# Side-chain swaps in a minibinder modelled against a periplasmic heavy metal sensor

The starting design was a 76-residue minibinder with three helices, modelled against a periplasmic heavy metal sensor from a Flavobacteriales bacterium.

Target sequence: MRTGRTKRYAMSALTIVLSMTMVAQRADKEERRAQLESKKVAYCTERAGLTPEESAQFWALRNEVDEQKKALMEEVPRRRDIDPQTASDDEIRSAIKKRLEQHLKAEQIEYDYMDRFMDIVSPRKFAMILKAEKEFKKEVLRKLGDRQRSPEGRGGRGSNGFIDER

Starting binder sequence: LDPNYEFEDEEYRQLFERLKRMYVDQLVKETGLTVEENRIDIRIAFAILYAVLQGQDMDWEDMEDFYEVVLPLENA

Structure prediction before any mutation:
Amino acid sequence: MRTGRTKRYAMSALTIVLSMTMVAQRADKEERRAQLESKKVAYCTERAGLTPEESAQFWALRNEVDEQKKALMEEVPRRRDIDPQTASDDEIRSAIKKRLEQHLKAEQIEYDYMDRFMDIVSPRKFAMILKAEKEFKKEVLRKLGDRQRSPEGRGGRGSNGFIDER
Amino acid sequence: LDPNYEFEDEEYRQLFERLKRMYVDQLVKETGLTVEENRIDIRIAFAILYAVLQGQDMDWEDMEDFYEVVLPLENA
């Protein structure tokens, strides 16, 4: 039960709505990322024929590696943090080199874990997972693009573009 | 300069063109900046998108920036 105060209630309600909208947008992005990750896991697990035990162990280890790579990327400025109108040539050179260094470090982490992955699933299944990840990325882009298909791909029905309700 | 992106499969070329438009439109909307102000990010995103469609191995974190821009459209 509540007793409203007209002026304070209106200010509080607007502030709450604005805050909930910003939190909902961020939480929505995180939820979509989690759903995408879950779909990737399911896709790769099926394509490589992982048993439930293999899948549980593999994806736990995959997450450990991904967390280390995420920490690497957080240690250097993202490319958007570099303003090309104000950055010096030396700053630009350093940023390009740091980006390459992060790629090298990320590849080293992948290399260091590679035998552990292949002990969990087998070298053959590991190769199938790597291939399935590339295919999944393309499949996601295909589905996304198909939802935004141009009307030209569907048009050409002459003057009757309306759909009856039957 | 816009690079020429070659595709053997016309379906992938059309997909690429749709994804480019989606990315640019959403990026301008979210940042409030013009296409020219975003041109470096746009050029990088197009190169990443092309590489993925060609089956090249790309870092997931590079793809994450692309997905963050366009994923709101999936739920709209």

Every structure and binding outcome described here was computed, and none was measured.

Binder helix 1 lay along the target helix running through Leu141 to Arg149. Helix 2 reached both target Leu141 and the region around target Arg79 and Arg80, while helix 3 met target residues including Arg33, Leu36 and Lys137. Each mutant was made from, and compared with, the best design up to that point, called the baseline.

## p.Tyr67Phe

If p.Tyr67Phe was introduced into the binder, predicted binding stayed about the same. In helix 3, Tyr67 had packed against target Leu36 and Val140, whereas Phe67 touched target Val140 and Leu141. The ring still found nonpolar partners, which suggested that the hydroxyl mattered little in this pose. The baseline was unchanged.

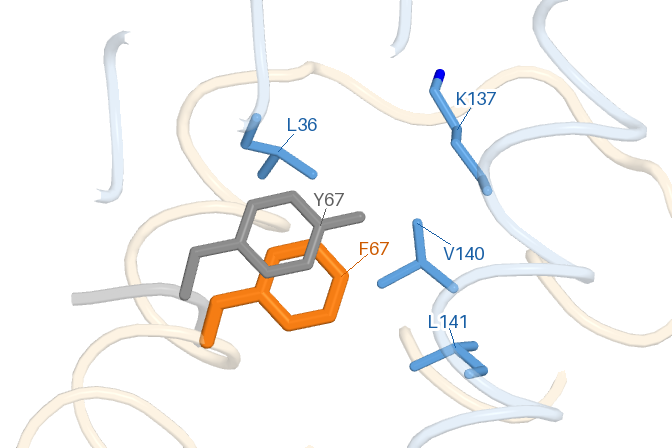
Binder p.Tyr67Phe beside target Leu36, Lys137, Val140 and Leu141, with the old side chain gray, the new one orange and target residues blue. These views use one predicted model apiece and draw its polar contacts as dashes; only those that persist from model to model count as bonds in the text.

## p.Leu53Trp and p.Asp59Asn

In the mutant combining p.Leu53Trp and p.Asp59Asn, the predicted interaction was weakened. Leu53, in helix 2, had rested on target Leu141, and Asp59, in the following loop, had hydrogen-bonded to target His103 while lying near the like-charged target Glu107. The mutant could not be placed reliably. Crowding by tryptophan or loss of the aspartate's charge might have been responsible, but the effects could not be separated. Neither swap was kept.

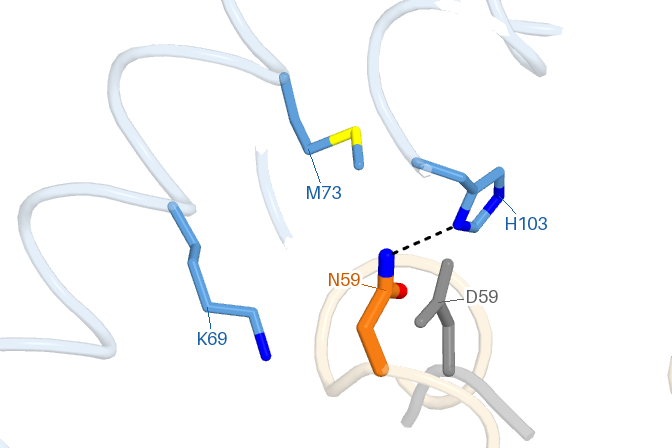
Binder p.Asp59Asn with target Lys69, Met73 and His103.

## p.Glu68Arg

The p.Glu68Arg swap impaired predicted binding. Glu68, in helix 3, had only grazed target Lys29, and the mutant's placement was uncertain. So slight a contact explained little, although reversing a negative charge near a basic target surface could have introduced repulsion. Glu68 was retained.

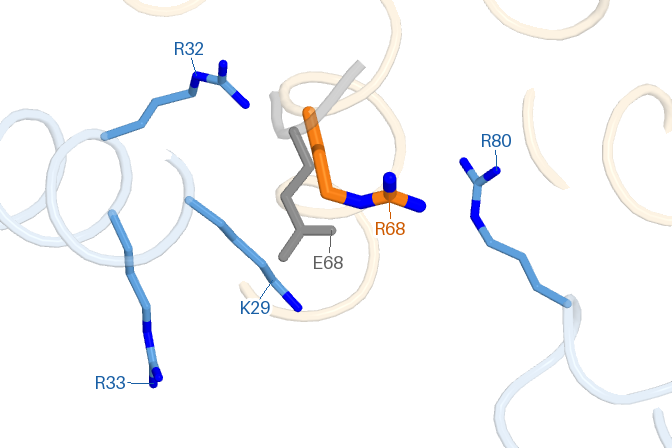
Binder p.Glu68Arg with target Lys29, Arg32, Arg33 and Arg80.

## p.Arg18Asn

Compared with the baseline, p.Arg18Asn was predicted to reduce affinity. From helix 1, Arg18 had hydrogen-bonded to the backbone of target Gly145, formed a salt bridge with target Asp146 and packed against target Gln148 and Arg149, despite sharing the latter's charge. No dependable pose emerged for the mutant. Asparagine, shorter and neutral, probably could not sustain these interactions, and the swap was dropped.

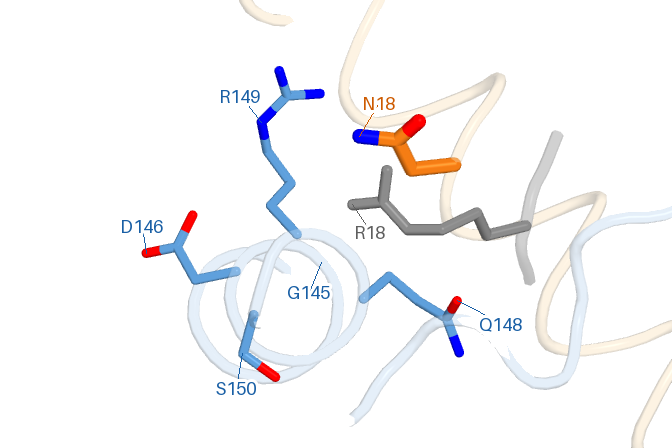
Binder p.Arg18Asn with target Gly145, Asp146, Gln148, Arg149 and Ser150.

## p.Leu15Gly and p.Glu64Asp

The mutant carrying p.Leu15Gly and p.Glu64Asp was predicted to gain a great deal of affinity. In helix 1, Leu15 had packed against target Leu141, Arg142 and Gly145, whereas Gly15 only brushed Gly145. In helix 3, Glu64 had formed a salt bridge with target Arg33. Asp64 kept that bridge, added one to target Arg78 and touched target Met73.

The binder also shifted on the target. Binder Asp57 formed a salt bridge with target Lys134, and binder Ile44 and Met58 gained packing on target Arg80 and Lys137, respectively. In exchange, binder Tyr12 lost its hydrogen bond to target Arg142, and binder Met22 and Leu53 left target Leu144 and Leu141, respectively. Removing bulk and shortening the acid may have permitted a better overall fit, but neither swap could be credited alone. This mutant became the baseline.

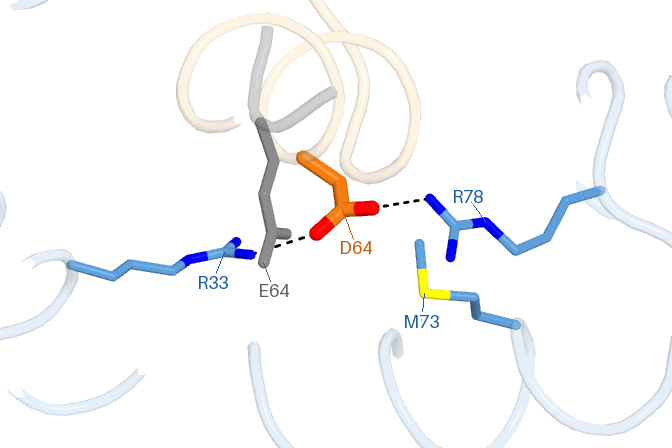
Binder p.Glu64Asp with target Arg33, Met73 and Arg78.

## p.Leu71Phe

For p.Leu71Phe, the predicted effect on binding was strongly unfavorable. Leu71, in helix 3, had packed against target Arg32 and Arg33, with a backbone hydrogen bond to Arg32. The mutant had no trustworthy pose, so the contacts could not show why phenylalanine fared poorly on this baseline. Leu71 stayed.

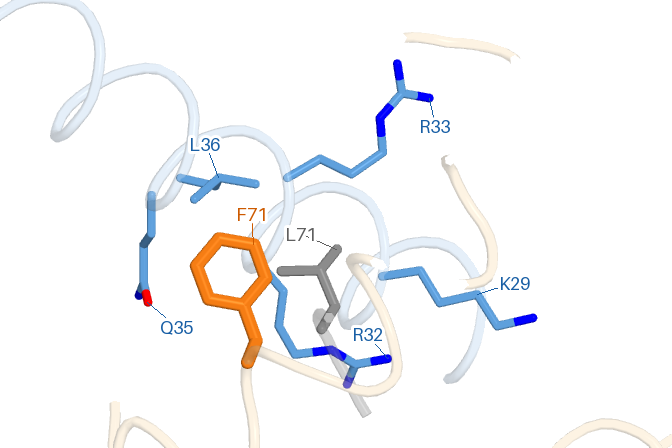
Binder p.Leu71Phe with target Lys29, Arg32, Arg33, Gln35 and Leu36.

## p.Glu68Ser

If p.Glu68Ser was introduced, predicted binding weakened sharply. In the shifted pose, Glu68 had made only marginal contact with target Arg80, and the mutant could not be positioned with confidence. Arginine and serine both removed the negative charge, suggesting that attraction to nearby basic target residues mattered even without close packing. The swap was discarded.

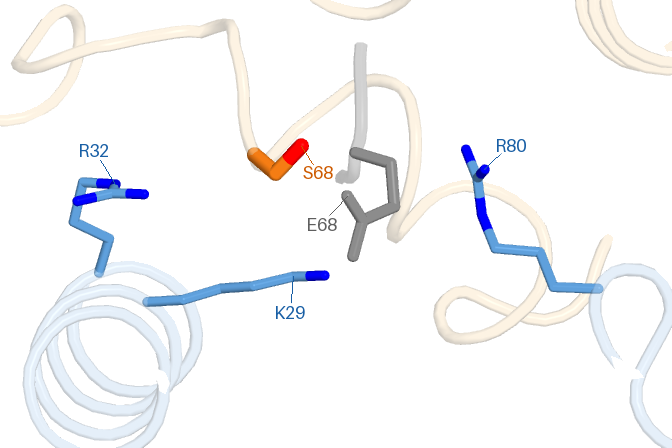
Binder p.Glu68Ser with target Lys29, Arg32 and Arg80.

## p.Leu73Arg

In the p.Leu73Arg mutant, the predicted interaction was greatly weakened. Leu73, near the end of helix 3, had packed against target Leu144. The mutant's pose was unreliable, but a long, charged side chain was plausibly a poor substitute in a snug leucine-to-leucine contact. The baseline stood.

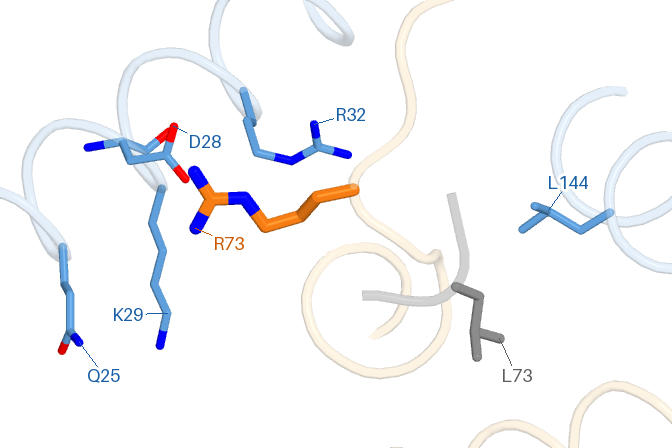
Binder p.Leu73Arg, laid onto the earlier design's pose, with target Gln25, Asp28, Lys29, Arg32 and Leu144.

## p.Trp60Glu

The p.Trp60Glu swap improved predicted binding. At the start of helix 3, Trp60 had lain against target Lys69, Met73 and Gln102. Glu60 gave up Gln102 but still packed on Lys69 and Met73, and it formed a salt bridge with Lys69. That charge pairing apparently outweighed both the lost aromatic surface and the proximity of the like-charged target Asp66. The swap was carried into the baseline.

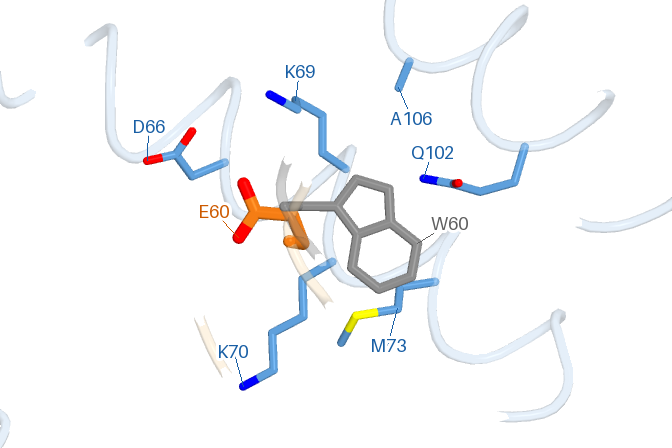
Binder p.Trp60Glu with target Asp66, Lys69, Lys70, Met73, Gln102 and Ala106.

## p.Leu71Phe with Glu60 present

Compared with the updated baseline, p.Leu71Phe was predicted to roughly preserve affinity. Like leucine, Phe71 packed against target Arg32 and Arg33 and kept the backbone hydrogen bond to Arg32. The site could therefore hold a ring, and the earlier loss seemed to depend on the rest of the binder, although the contacts did not reveal how. The swap was not adopted.

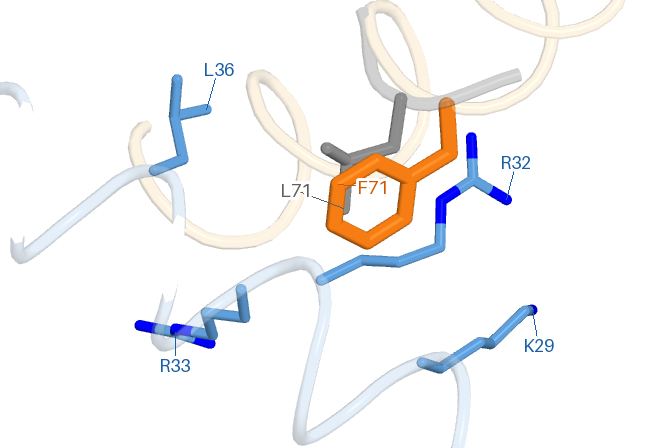
Binder p.Leu71Phe with target Lys29, Arg32, Arg33 and Leu36.

## p.Tyr12Phe

The p.Tyr12Phe mutant was expected to keep about the affinity of the baseline. Either ring at this helix 1 position packed against target Arg142, and binder Glu8 gained a salt bridge to that arginine. Tyr12 had already lost its hydrogen bond when the pose shifted, which probably made the hydroxyl dispensable. The baseline kept tyrosine.

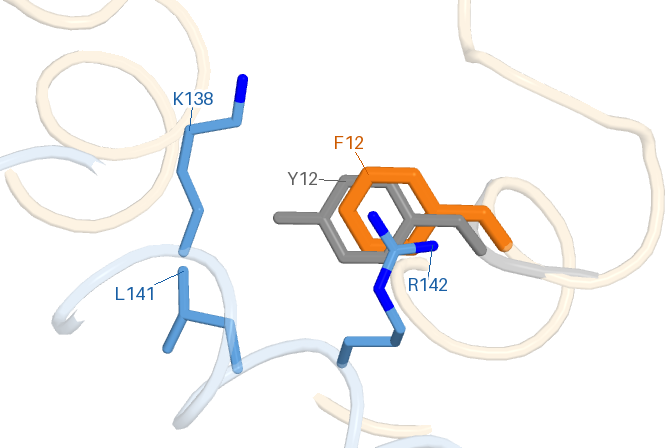
Binder p.Tyr12Phe with target Lys138, Leu141 and Arg142.

## p.Phe16Val and p.Leu71Trp

For p.Phe16Val together with p.Leu71Trp, the predicted effect on binding was essentially neutral. Phe16, in helix 1, had scarcely reached target Leu141, and Val16 made no consistent target contact. Trp71 extended leucine's packing on target Arg32 and Arg33 to target Lys29 and Leu36, but lacked the backbone hydrogen bond. Binder Val70 also lost contact with target Leu144. Gains and losses may have cancelled, and neither swap was carried forward.

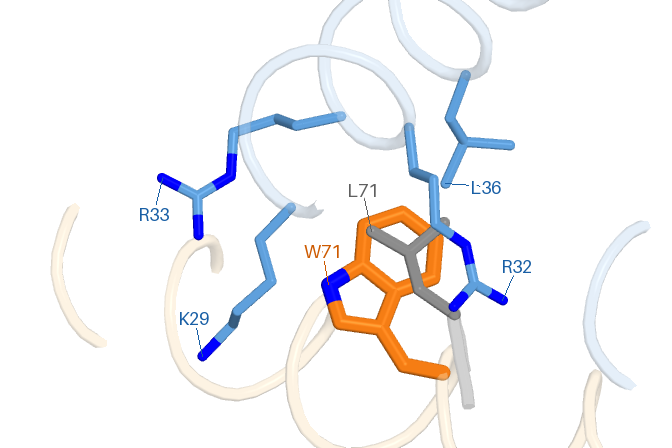
Binder p.Leu71Trp with target Lys29, Arg32, Arg33 and Leu36.

## p.Met63Trp and p.Leu73Trp

If p.Met63Trp and p.Leu73Trp were introduced together, predicted binding weakened substantially. In helix 3, Trp63 kept methionine's packing on target Lys137 and added target Lys40. Trp73, however, only skimmed target Leu144 and Gln148, where leucine had packed on Leu144. Binder Leu19 also lost its contacts with target Leu141 and Leu144.

New salt bridges, from binder Glu68 to target Arg33 and from binder Glu74 to target Lys39, did not make up the difference. The bulky rings may have disrupted the nonpolar patch, though neither was tested alone. Both swaps were set aside.

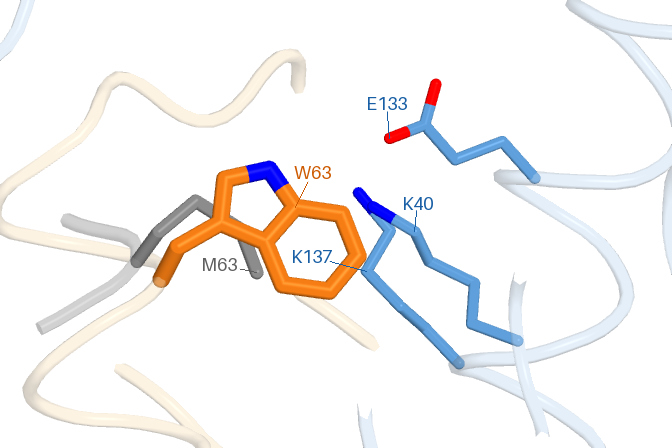
Binder p.Met63Trp with target Lys40, Glu133 and Lys137.

## p.Asp57Thr

In the p.Asp57Thr mutant, the predicted interaction was much weaker. Asp57, in the loop before helix 3, had formed a salt bridge with target Lys134, whereas the neutral Thr57 held no stable target contact. Binder Asp9 gained a bridge to target Arg142, and binder Arg18 was no longer close to the like-charged target Arg149, yet neither change compensated. The loop's salt bridge thus appeared to be an important anchor, and Asp57 was retained.

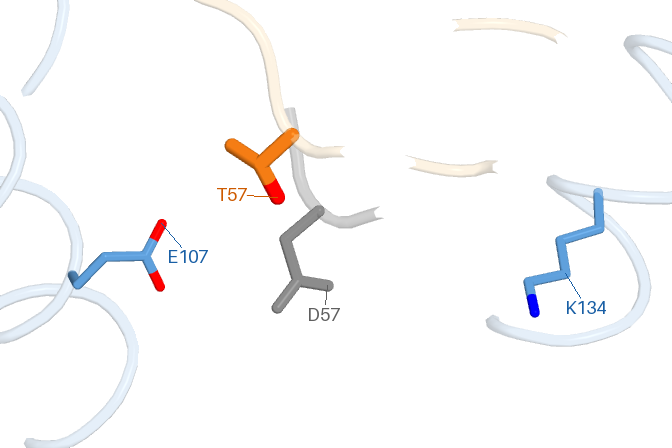
Binder p.Asp57Thr with target Glu107 and Lys134.

## p.Ile40Leu

The p.Ile40Leu swap left predicted binding about where it was. In helix 2, Ile40 had packed against target Asp83, and Leu40 touched both that residue and target Arg80. The two similarly sized nonpolar side chains seemed interchangeable here, and the baseline was unchanged.

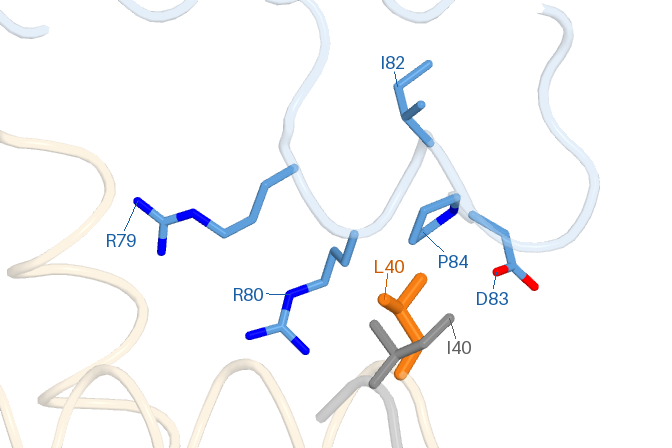
Binder p.Ile40Leu with target Arg79, Arg80, Ile82, Asp83 and Pro84.

## The best design and what the target favored

The best design carried p.Leu15Gly, p.Trp60Glu and p.Glu64Asp. It was predicted to bind far better than the starting design, and its interface was modelled with confidence.

Final binder sequence: LDPNYEFEDEEYRQGFERLKRMYVDQLVKETGLTVEENRIDIRIAFAILYAVLQGQDMDEEDMDDFYEVVLPLENA

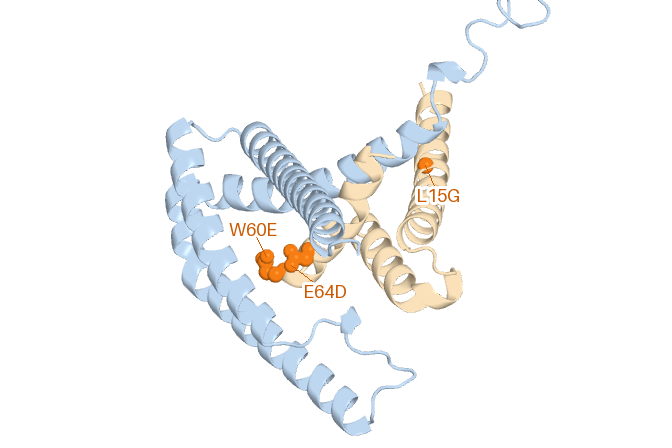
The final complex, with the target pale blue, the binder pale orange and side chains that differ from the start as orange spheres.

The predictions favored acidic binder residues facing the target's lysines and arginines. The clearest cases were Asp57 opposite target Lys134, Glu60 opposite target Lys69, and Glu68, which bridged to target Lys29 in the final model. Binder Asp64 paired with target Arg33 and was favored together with Gly15. Binder Asp41, Glu61, Asp62 and Asp65 engaged the target's Arg79 and Arg80 region, though they were never varied. Acid was not the rule everywhere, since binder Arg18, reaching the backbone of target Gly145, was preferred to asparagine.

The predictions also favored an intact nonpolar patch on target Val140, Leu141 and Leu144, covered by binder Leu19, Leu49, Val52, Phe66, Val70 and Leu73. Binder positions 12 and 67 accepted tyrosine or phenylalanine on the baselines tested, position 40 accepted leucine, and position 71 tolerated a ring with Glu60 present, all without predicted gain. The changes to avoid, according to the models, were removing the negative charge at binder position 57 or 68, placing arginine at 73, and combining tryptophans at 63 and 73 or Trp53 with Asn59.